# Nanobody variants against a histidine--tRNA ligase

The target is histidine--tRNA ligase, cytoplasmic-like, from Neognathae.

Target sequence, possibly a single domain: MSCVFPRGRSLPPARLSPQAAGEKVRATETEVLVATPQKHLLTARLKLISELWDAGIKAEMLYKKDPKLLKQLQYCEDTGIPLAAIVGEQELTDGVVKLRDVATREEVDIPREKLVAEIRRRLAP

Starting nanobody, numbered sequentially along the chain: EVQLVESGGGLVQPGGSLTLSCAASGSTSNYEYMAWYRQAPGKKRELVAGINYDGETAYADSVKGRFTISRDNAKNSVYLQMNSLRAEDTAVYYCAVIKFYYYGRGHWGQGTLVTVSS

Predicted starting complex, target first:
Amino acid sequence: MSCVFPRGRSLPPARLSPQAAGEKVRATETEVLVATPQKHLLTARLKLISELWDAGIKAEMLYKKDPKLLKQLQYCEDTGIPLAAIVGEQELTDGVVKLRDVATREEVDIPREKLVAEIRRRLAP
Amino acid sequence: EVQLVESGGGLVQPGGSLTLSCAASGSTSNYEYMAWYRQAPGKKRELVAGINYDGETAYADSVKGRFTISRDNAKNSVYLQMNSLRAEDTAVYYCAVIKFYYYGRGHWGQGTLVTVSS
Repeated sequence: MSCVFPRGRSLPPARLSPQAAGEKVRATETEVLVATPQKHLLTARLKLISELWDAGIKAEMLYKKDPKLLKQLQYCEDTGIPLAAIVGEQELTDGVVKLRDVATREEVDIPREKLVAEIRRRLAP
Repeated sequence: EVQLVESGGGLVQPGGSLTLSCAASGSTSNYEYMAWYRQAPGKKRELVAGINYDGETAYADSVKGRFTISRDNAKNSVYLQMNSLRAEDTAVYYCAVIKFYYYGRGHWGQGTLVTVSS
């Protein structure tokens, strides 16, 4: 519906959302999924997610099942999470985080110390 | 909404022990990950320990062998047994409930202070 809500109507204002512009309705406010391809890297996930939270970034990680990377990425697609921060053993060794744009599937290795700044840049309107 | 109440902190001598507890209310889900973090003055918040719904645990290297995390799903509670305490363990300890949607965005409680001093 391409309805414009004129000011001065006596009805309670409906909250117009980005859906009027064709944007997908997100199931979550989460901005970044923290993902590891290996189960044993739970400590790495917990360390990274708290750093993102302390920087004011809304972040999640999955716990319930053996979370293969593909399932973690599918969760992002299904819920509308725009970014995945992927950390495997190689990324830990190299001191980087693999930052994935979920919509375009583009992946770039970002130095750990620059990750928050890059996430903020990508999330900026 | 989840409410978190940490308790059990206090003043203890080096080598001593404390048990921290955290009761989570407003969620009865046994599928959530629970964790302890700590923050010393002038330092960043750091992971201490975590436990998932199946009881699998993760520990920071600095506390392995000294600290034990556990949970009681019937009481919606998580515990941290801290043994062989050192001065560097002095910090405010926070529990966290981590969800896979927007409730998991670092909803920190007030924390409980642990001071290790001779």

All structures and binding outcomes here are computed predictions, not measurements.

## Round 1: K99L

Would you expect K99L, in CDR3, to make a stronger or weaker binder?

Result: Neither; predicted binding is comparable, so the starting design stays. Lys99 only grazes target Glu60 and Met61, and leucine finds no lasting partner. Elsewhere, hydrogen bonds form to the target backbone, while binder Trp108 stops packing against target Trp53.

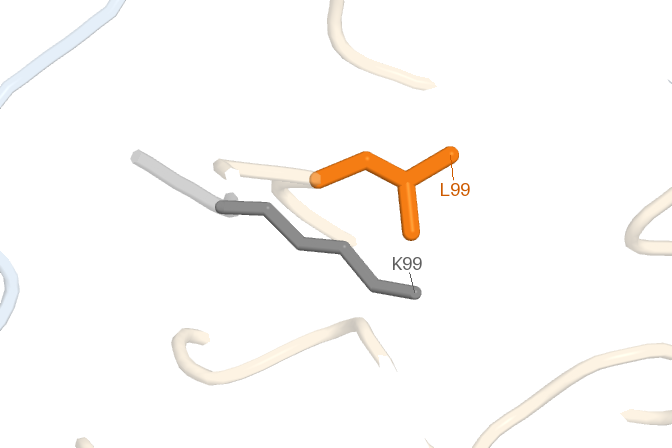
K99L, with the old side chain gray and the new one orange; target residues, blue in close-ups, are too distant to appear. Only one of the repeated predictions is pictured each time, with dashes for its possible hydrogen bonds; the text follows the consensus of the predictions, so the two can differ.

## Round 2: G104S/G106R

Is predicted binding preserved with G104S/G106R, both in CDR3?

Result: No, it is reduced, and the pair is dropped. The backbone of Gly104 hydrogen-bonds to Trp53 on a target helix, whereas serine merely brushes that residue. Gly106 lightly touches the same tryptophan, and arginine holds no steady contact. The lost bond may matter, but either change could be responsible.

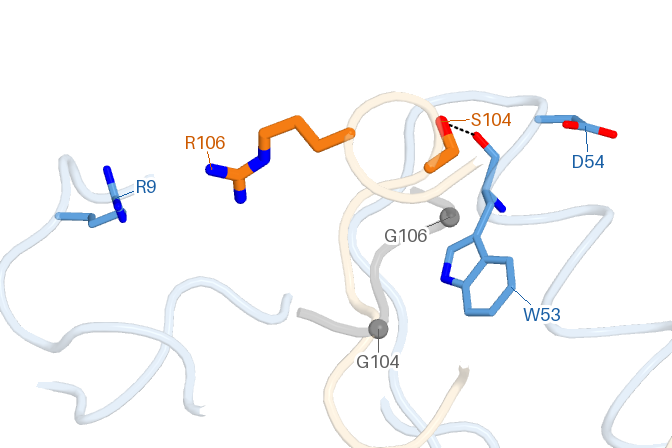
G104S/G106R near target Arg9, Trp53 and Asp54, with the old binder overlaid on the new pose.

## Round 3: G106M

If you introduce G106M alone, does modelled binding go down?

Result: Yes, it drops sharply, so glycine stays. Gly106 makes only glancing contact with target Trp53, yet with methionine the binder cannot be placed reliably. Perhaps this spot lacks room for a side chain, or the loop needs glycine's backbone freedom.

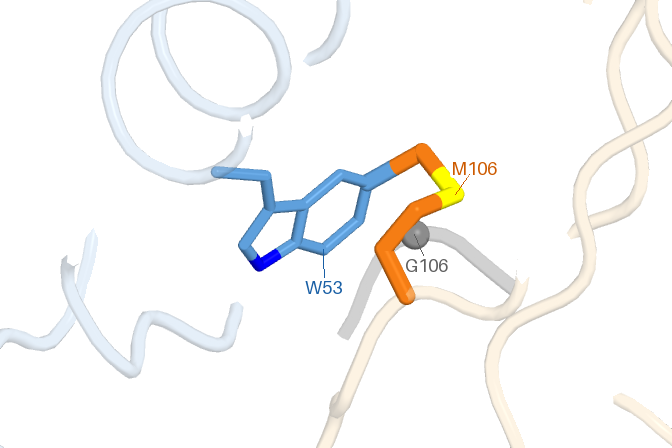
G106M beside target Trp53.

## Round 4: I98Q/Y103G

Does I98Q/Y103G, in CDR3, give better predicted affinity than the starting design has?

Result: Yes, and this becomes the best design so far. Ile98 rests against target Trp53 and Tyr63; glutamine keeps Trp53, reaches Glu60 and hydrogen-bonds to the Met61 backbone. Tyr103 has no stable partner, while glycine skims target Thr28, Thr30 and Glu60. The binder shifts, and its Gly104 backbone gains a hydrogen bond to target Thr30. Removing the ring may let the loop settle closer, though neither change is tested alone.

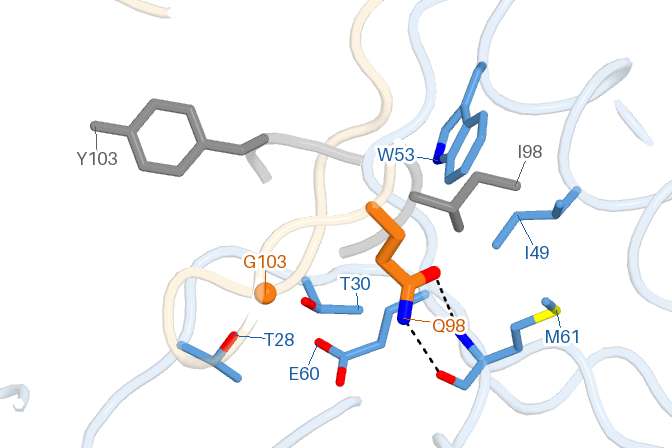
I98Q/Y103G near target Thr30, Trp53, Glu60 and Met61, with the old binder overlaid on the new pose.

## Round 5: Q98F

With Q98F, would you call the binder stronger or weaker?

Result: Neither, by prediction, and Gln98 remains. Phenylalanine gives up the hydrogen bond to target Met61 but nestles among Leu46, Ile49, Trp53, Met61 and Tyr63. Binder Tyr33 also loses hydrogen bonds to the target backbone. Added hydrophobic packing plausibly offsets the lost polar contacts.

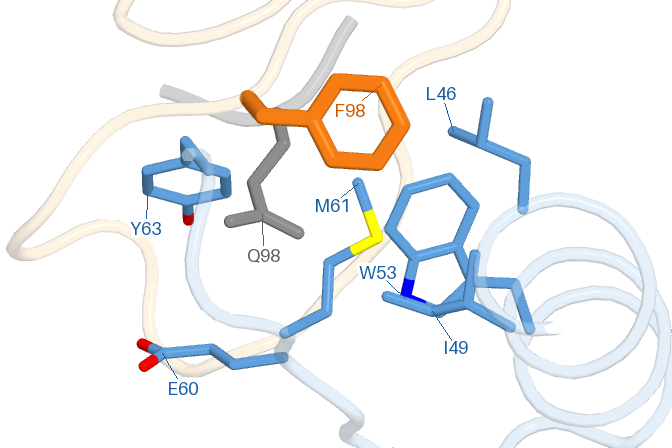
Q98F among target Leu46, Ile49, Trp53, Glu60, Met61 and Tyr63.

## Round 6: G106Q

Does the G106Q variant preserve computed binding?

Result: No, it is greatly reduced, and the change is discarded. Glycine's light touch on target Trp53 again gives way to a complex with no dependable arrangement. Polar glutamine fares like nonpolar methionine, suggesting a problem of size or backbone shape.

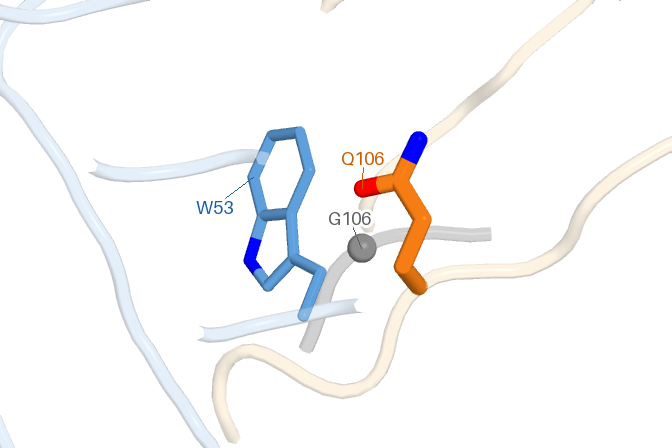
G106Q beside target Trp53.

## Round 7: Q98H/G103Y

If you make Q98H/G103Y, does predicted binding fall?

Result: Yes, it falls, so Gln98 and Gly103 stay. Histidine still meets target Trp53 but loses the Glu60 packing and the bond to Met61. The restored Tyr103 leans on target Glu29, and the binder moves. This fits a preference for glycine at 103, although histidine could also explain the loss.

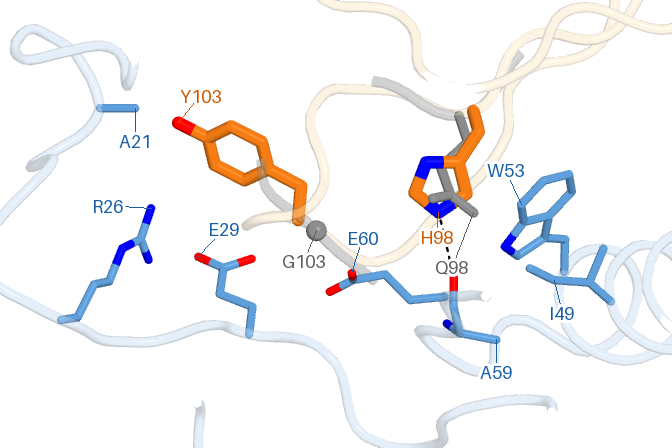
Q98H/G103Y near target Glu29, Ile49, Trp53 and Glu60.

## Round 8: Y101L

Does Y101L, in CDR3, give better modelled affinity than the best design so far?

Result: No, about equal, and tyrosine is retained. Tyr101 grazes target Phe5, Pro6 and Ser17, while leucine sits against Pro12. These contacts near the start of the target chain seem to make little difference.

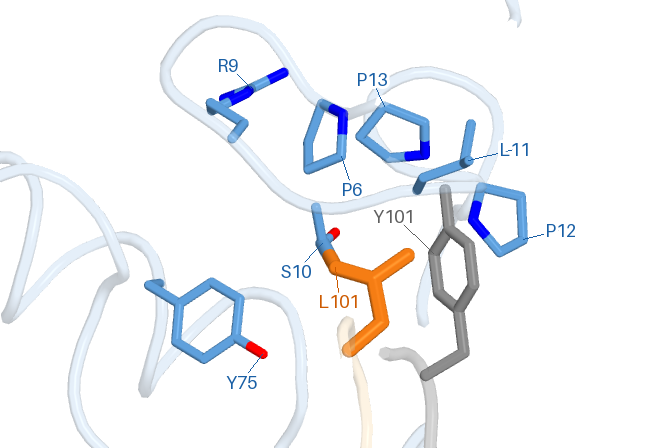
Y101L near target Pro6, Pro12 and Tyr75.

## Round 9: D54K

Would D54K, in the binder's CDR2, make it stronger or weaker?

Result: Neither; expected binding is much as before, and aspartate stays. Both side chains lie against target Tyr63, but only aspartate hydrogen-bonds to it. Neither that bond nor the charge appears decisive here.

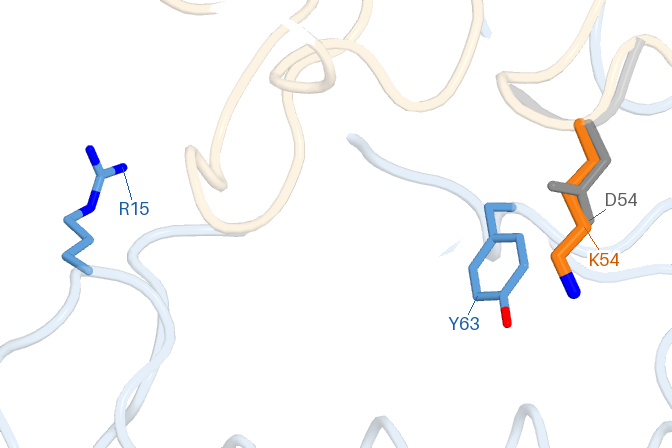
Binder D54K near target Arg15 and Tyr63.

## Round 10: R105E

Is predicted binding preserved when R105E reverses a charge in CDR3?

Result: Yes, essentially preserved, though the change is not adopted. Arg105 forms a salt bridge with target Glu29 but sits near the positive Lys58. Glutamate loses both attraction and repulsion, only brushing target Trp53 and Ala59, while binder Trp108 gains packing against target Asp54. These effects may cancel.

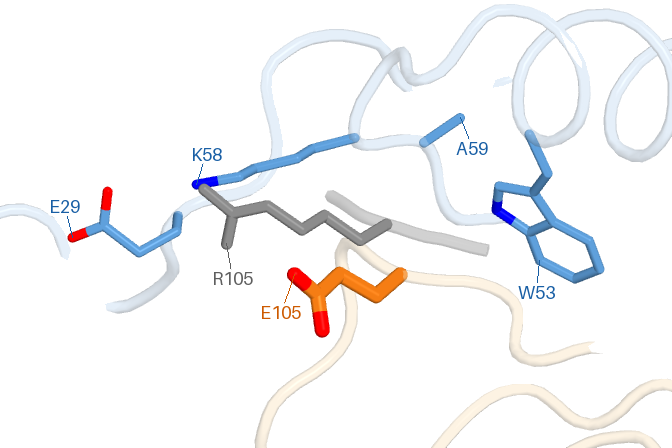
R105E near target Glu29, Trp53, Lys58 and Ala59.

## Round 11: N52A/F100Q

If you introduce N52A/F100Q, in CDR2 and CDR3, does computed binding go down?

Result: No, it goes up, and both changes carry forward. Phe100 has no consistent contact in the preceding design, whereas glutamine lies against target Leu62 and Tyr75. Asn52 skims target Tyr63 and Lys65, and alanine only Tyr63. The binder repositions, gaining CDR2 packing against target Leu42 and Thr43, while its Tyr33 loses hydrogen bonds to the target backbone. The gain cannot be assigned to either change alone.

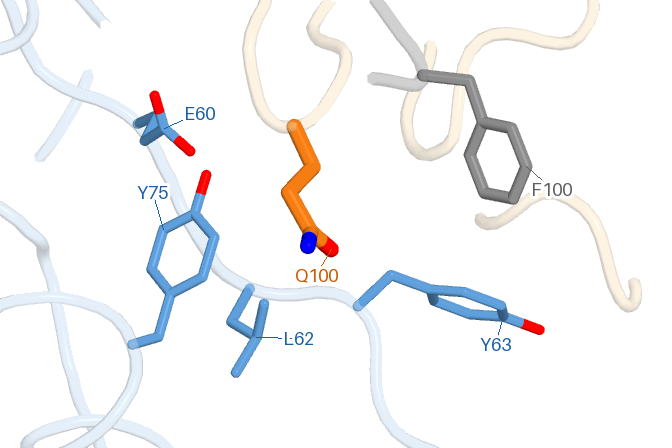
F100Q near target Glu60, Leu62, Tyr63 and Tyr75, with the old binder overlaid on the new pose.

## Round 12: Q98I

Does Q98I give better predicted affinity than the best design so far?

Result: Yes, and isoleucine is kept. In this pose Gln98 touches target Trp53 and Glu60 but no longer hydrogen-bonds to Met61. Isoleucine fits against Ile49, Trp53 and Met61, a hydrophobic patch that probably suits it better than an amide lacking that bond. Binder Tyr37 also gains packing with target Leu46, and binder Trp108 a hydrogen bond to target Asp54.

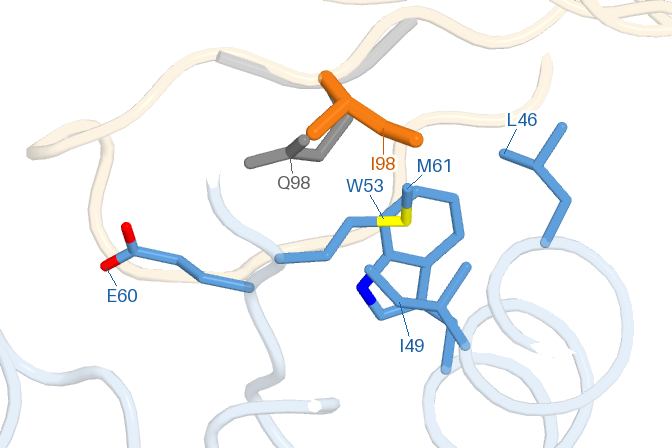
Q98I among target Leu46, Ile49, Trp53, Glu60 and Met61.

## Round 13: A58V/R105E

Would you expect a stronger or weaker binder from A58V/R105E?

Result: Neither; the prediction is comparable, and the pair is set aside. In CDR2, valine covers target Leu42 and Thr43 as alanine does. Glu105 trades arginine's salt bridge with target Glu29 for one with Lys58. The pose moves, with gains and losses elsewhere. Having both charges nearby may explain why position 105 accepts either sign.

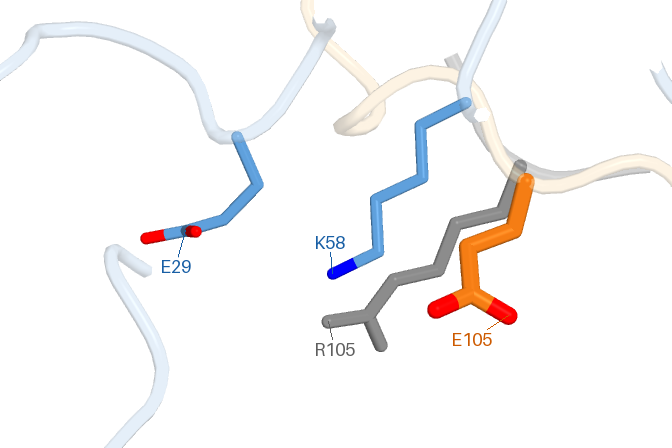
R105E with target Glu29 and Lys58.

## Round 14: G50W/I98Y

Is modelled binding preserved in the G50W/I98Y variant?

Result: No, it is much reduced, and neither change is kept. Gly50, in CDR2, just reaches target Leu46; tryptophan presses against Leu42, Leu46 and Tyr63. Tyr98 hydrogen-bonds to target Glu60 but gives up isoleucine's hydrophobic patch. Binder Tyr33 and Leu47 lose packing with target Leu42 and Lys47, respectively. One or both large rings may crowd out useful contacts.

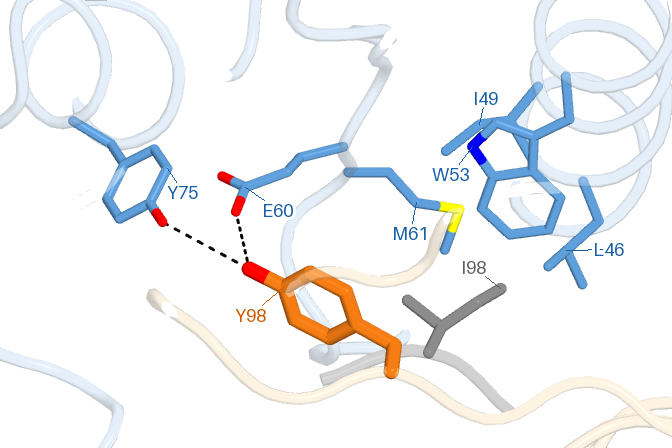
I98Y near target Ile49, Trp53, Glu60 and Met61.

## Round 15: Y33H/G104P

If you make Y33H/G104P, in CDR1 and CDR3, does predicted binding drop?

Result: Yes, steeply, and the pair is rejected. Histidine retains contact with target Leu42 and Met61 but loses tyrosine's packing with Tyr63 and its bond to the Leu62 backbone. Gly104 hydrogen-bonds through its backbone to target Thr30, Trp53 and Ala59, whereas proline simply rests against Thr30 and Lys58. Proline's rigidity and missing amide hydrogen offer a likely explanation, but histidine may contribute too.

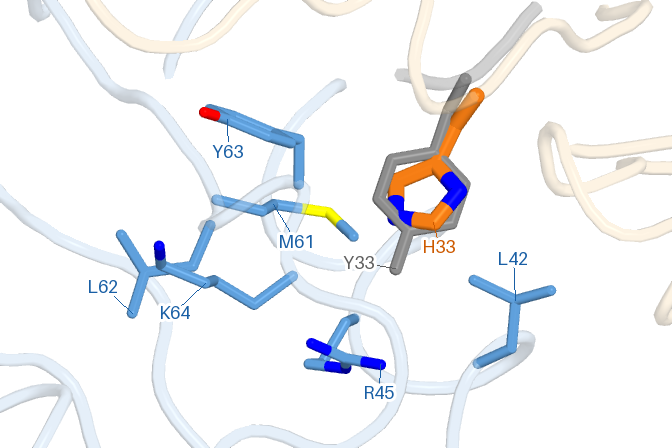
Y33H near target Leu42, Met61, Leu62 and Tyr63.

## What this target wants from a binder

The best design overall comes from round 12. It differs from the start by N52A/F100Q/Y103G and is predicted to bind far better, with a confidently modelled interface.

Final sequence: EVQLVESGGGLVQPGGSLTLSCAASGSTSNYEYMAWYRQAPGKKRELVAGIAYDGETAYADSVKGRFTISRDNAKNSVYLQMNSLRAEDTAVYYCAVIKQYYGGRGHWGQGTLVTVSS

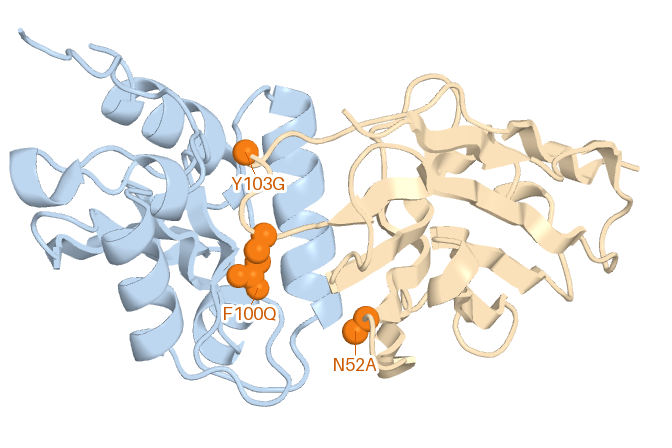
The final complex, with the target pale blue, the binder pale orange and side chains that differ from the start as orange spheres.

The predictions favor covering the target's helical face from Leu42 to Asp54. Binder framework residues Tyr37, Leu47 and Trp108 pack there, and binder Arg45 forms a salt bridge with target Asp54, though none of these is varied. At binder position 98, the final pose favors hydrophobic isoleucine against target Ile49, Trp53 and Met61.

Along the target loop around Met61 to Tyr63, the favored design places aromatic Tyr33 and polar Gln100, each combining packing with a hydrogen bond to the target backbone. It also keeps binder positions 50 and 52 small and has glycine at 103, 104 and 106. Of these preferences, only Gly106 is tested in isolation.

Binder positions 54, 58, 99, 101 and 105 tolerate the substitutions tried. The predictions argue against long side chains at 106, and against the combinations that replace Gly104 or put large rings at both 50 and 98.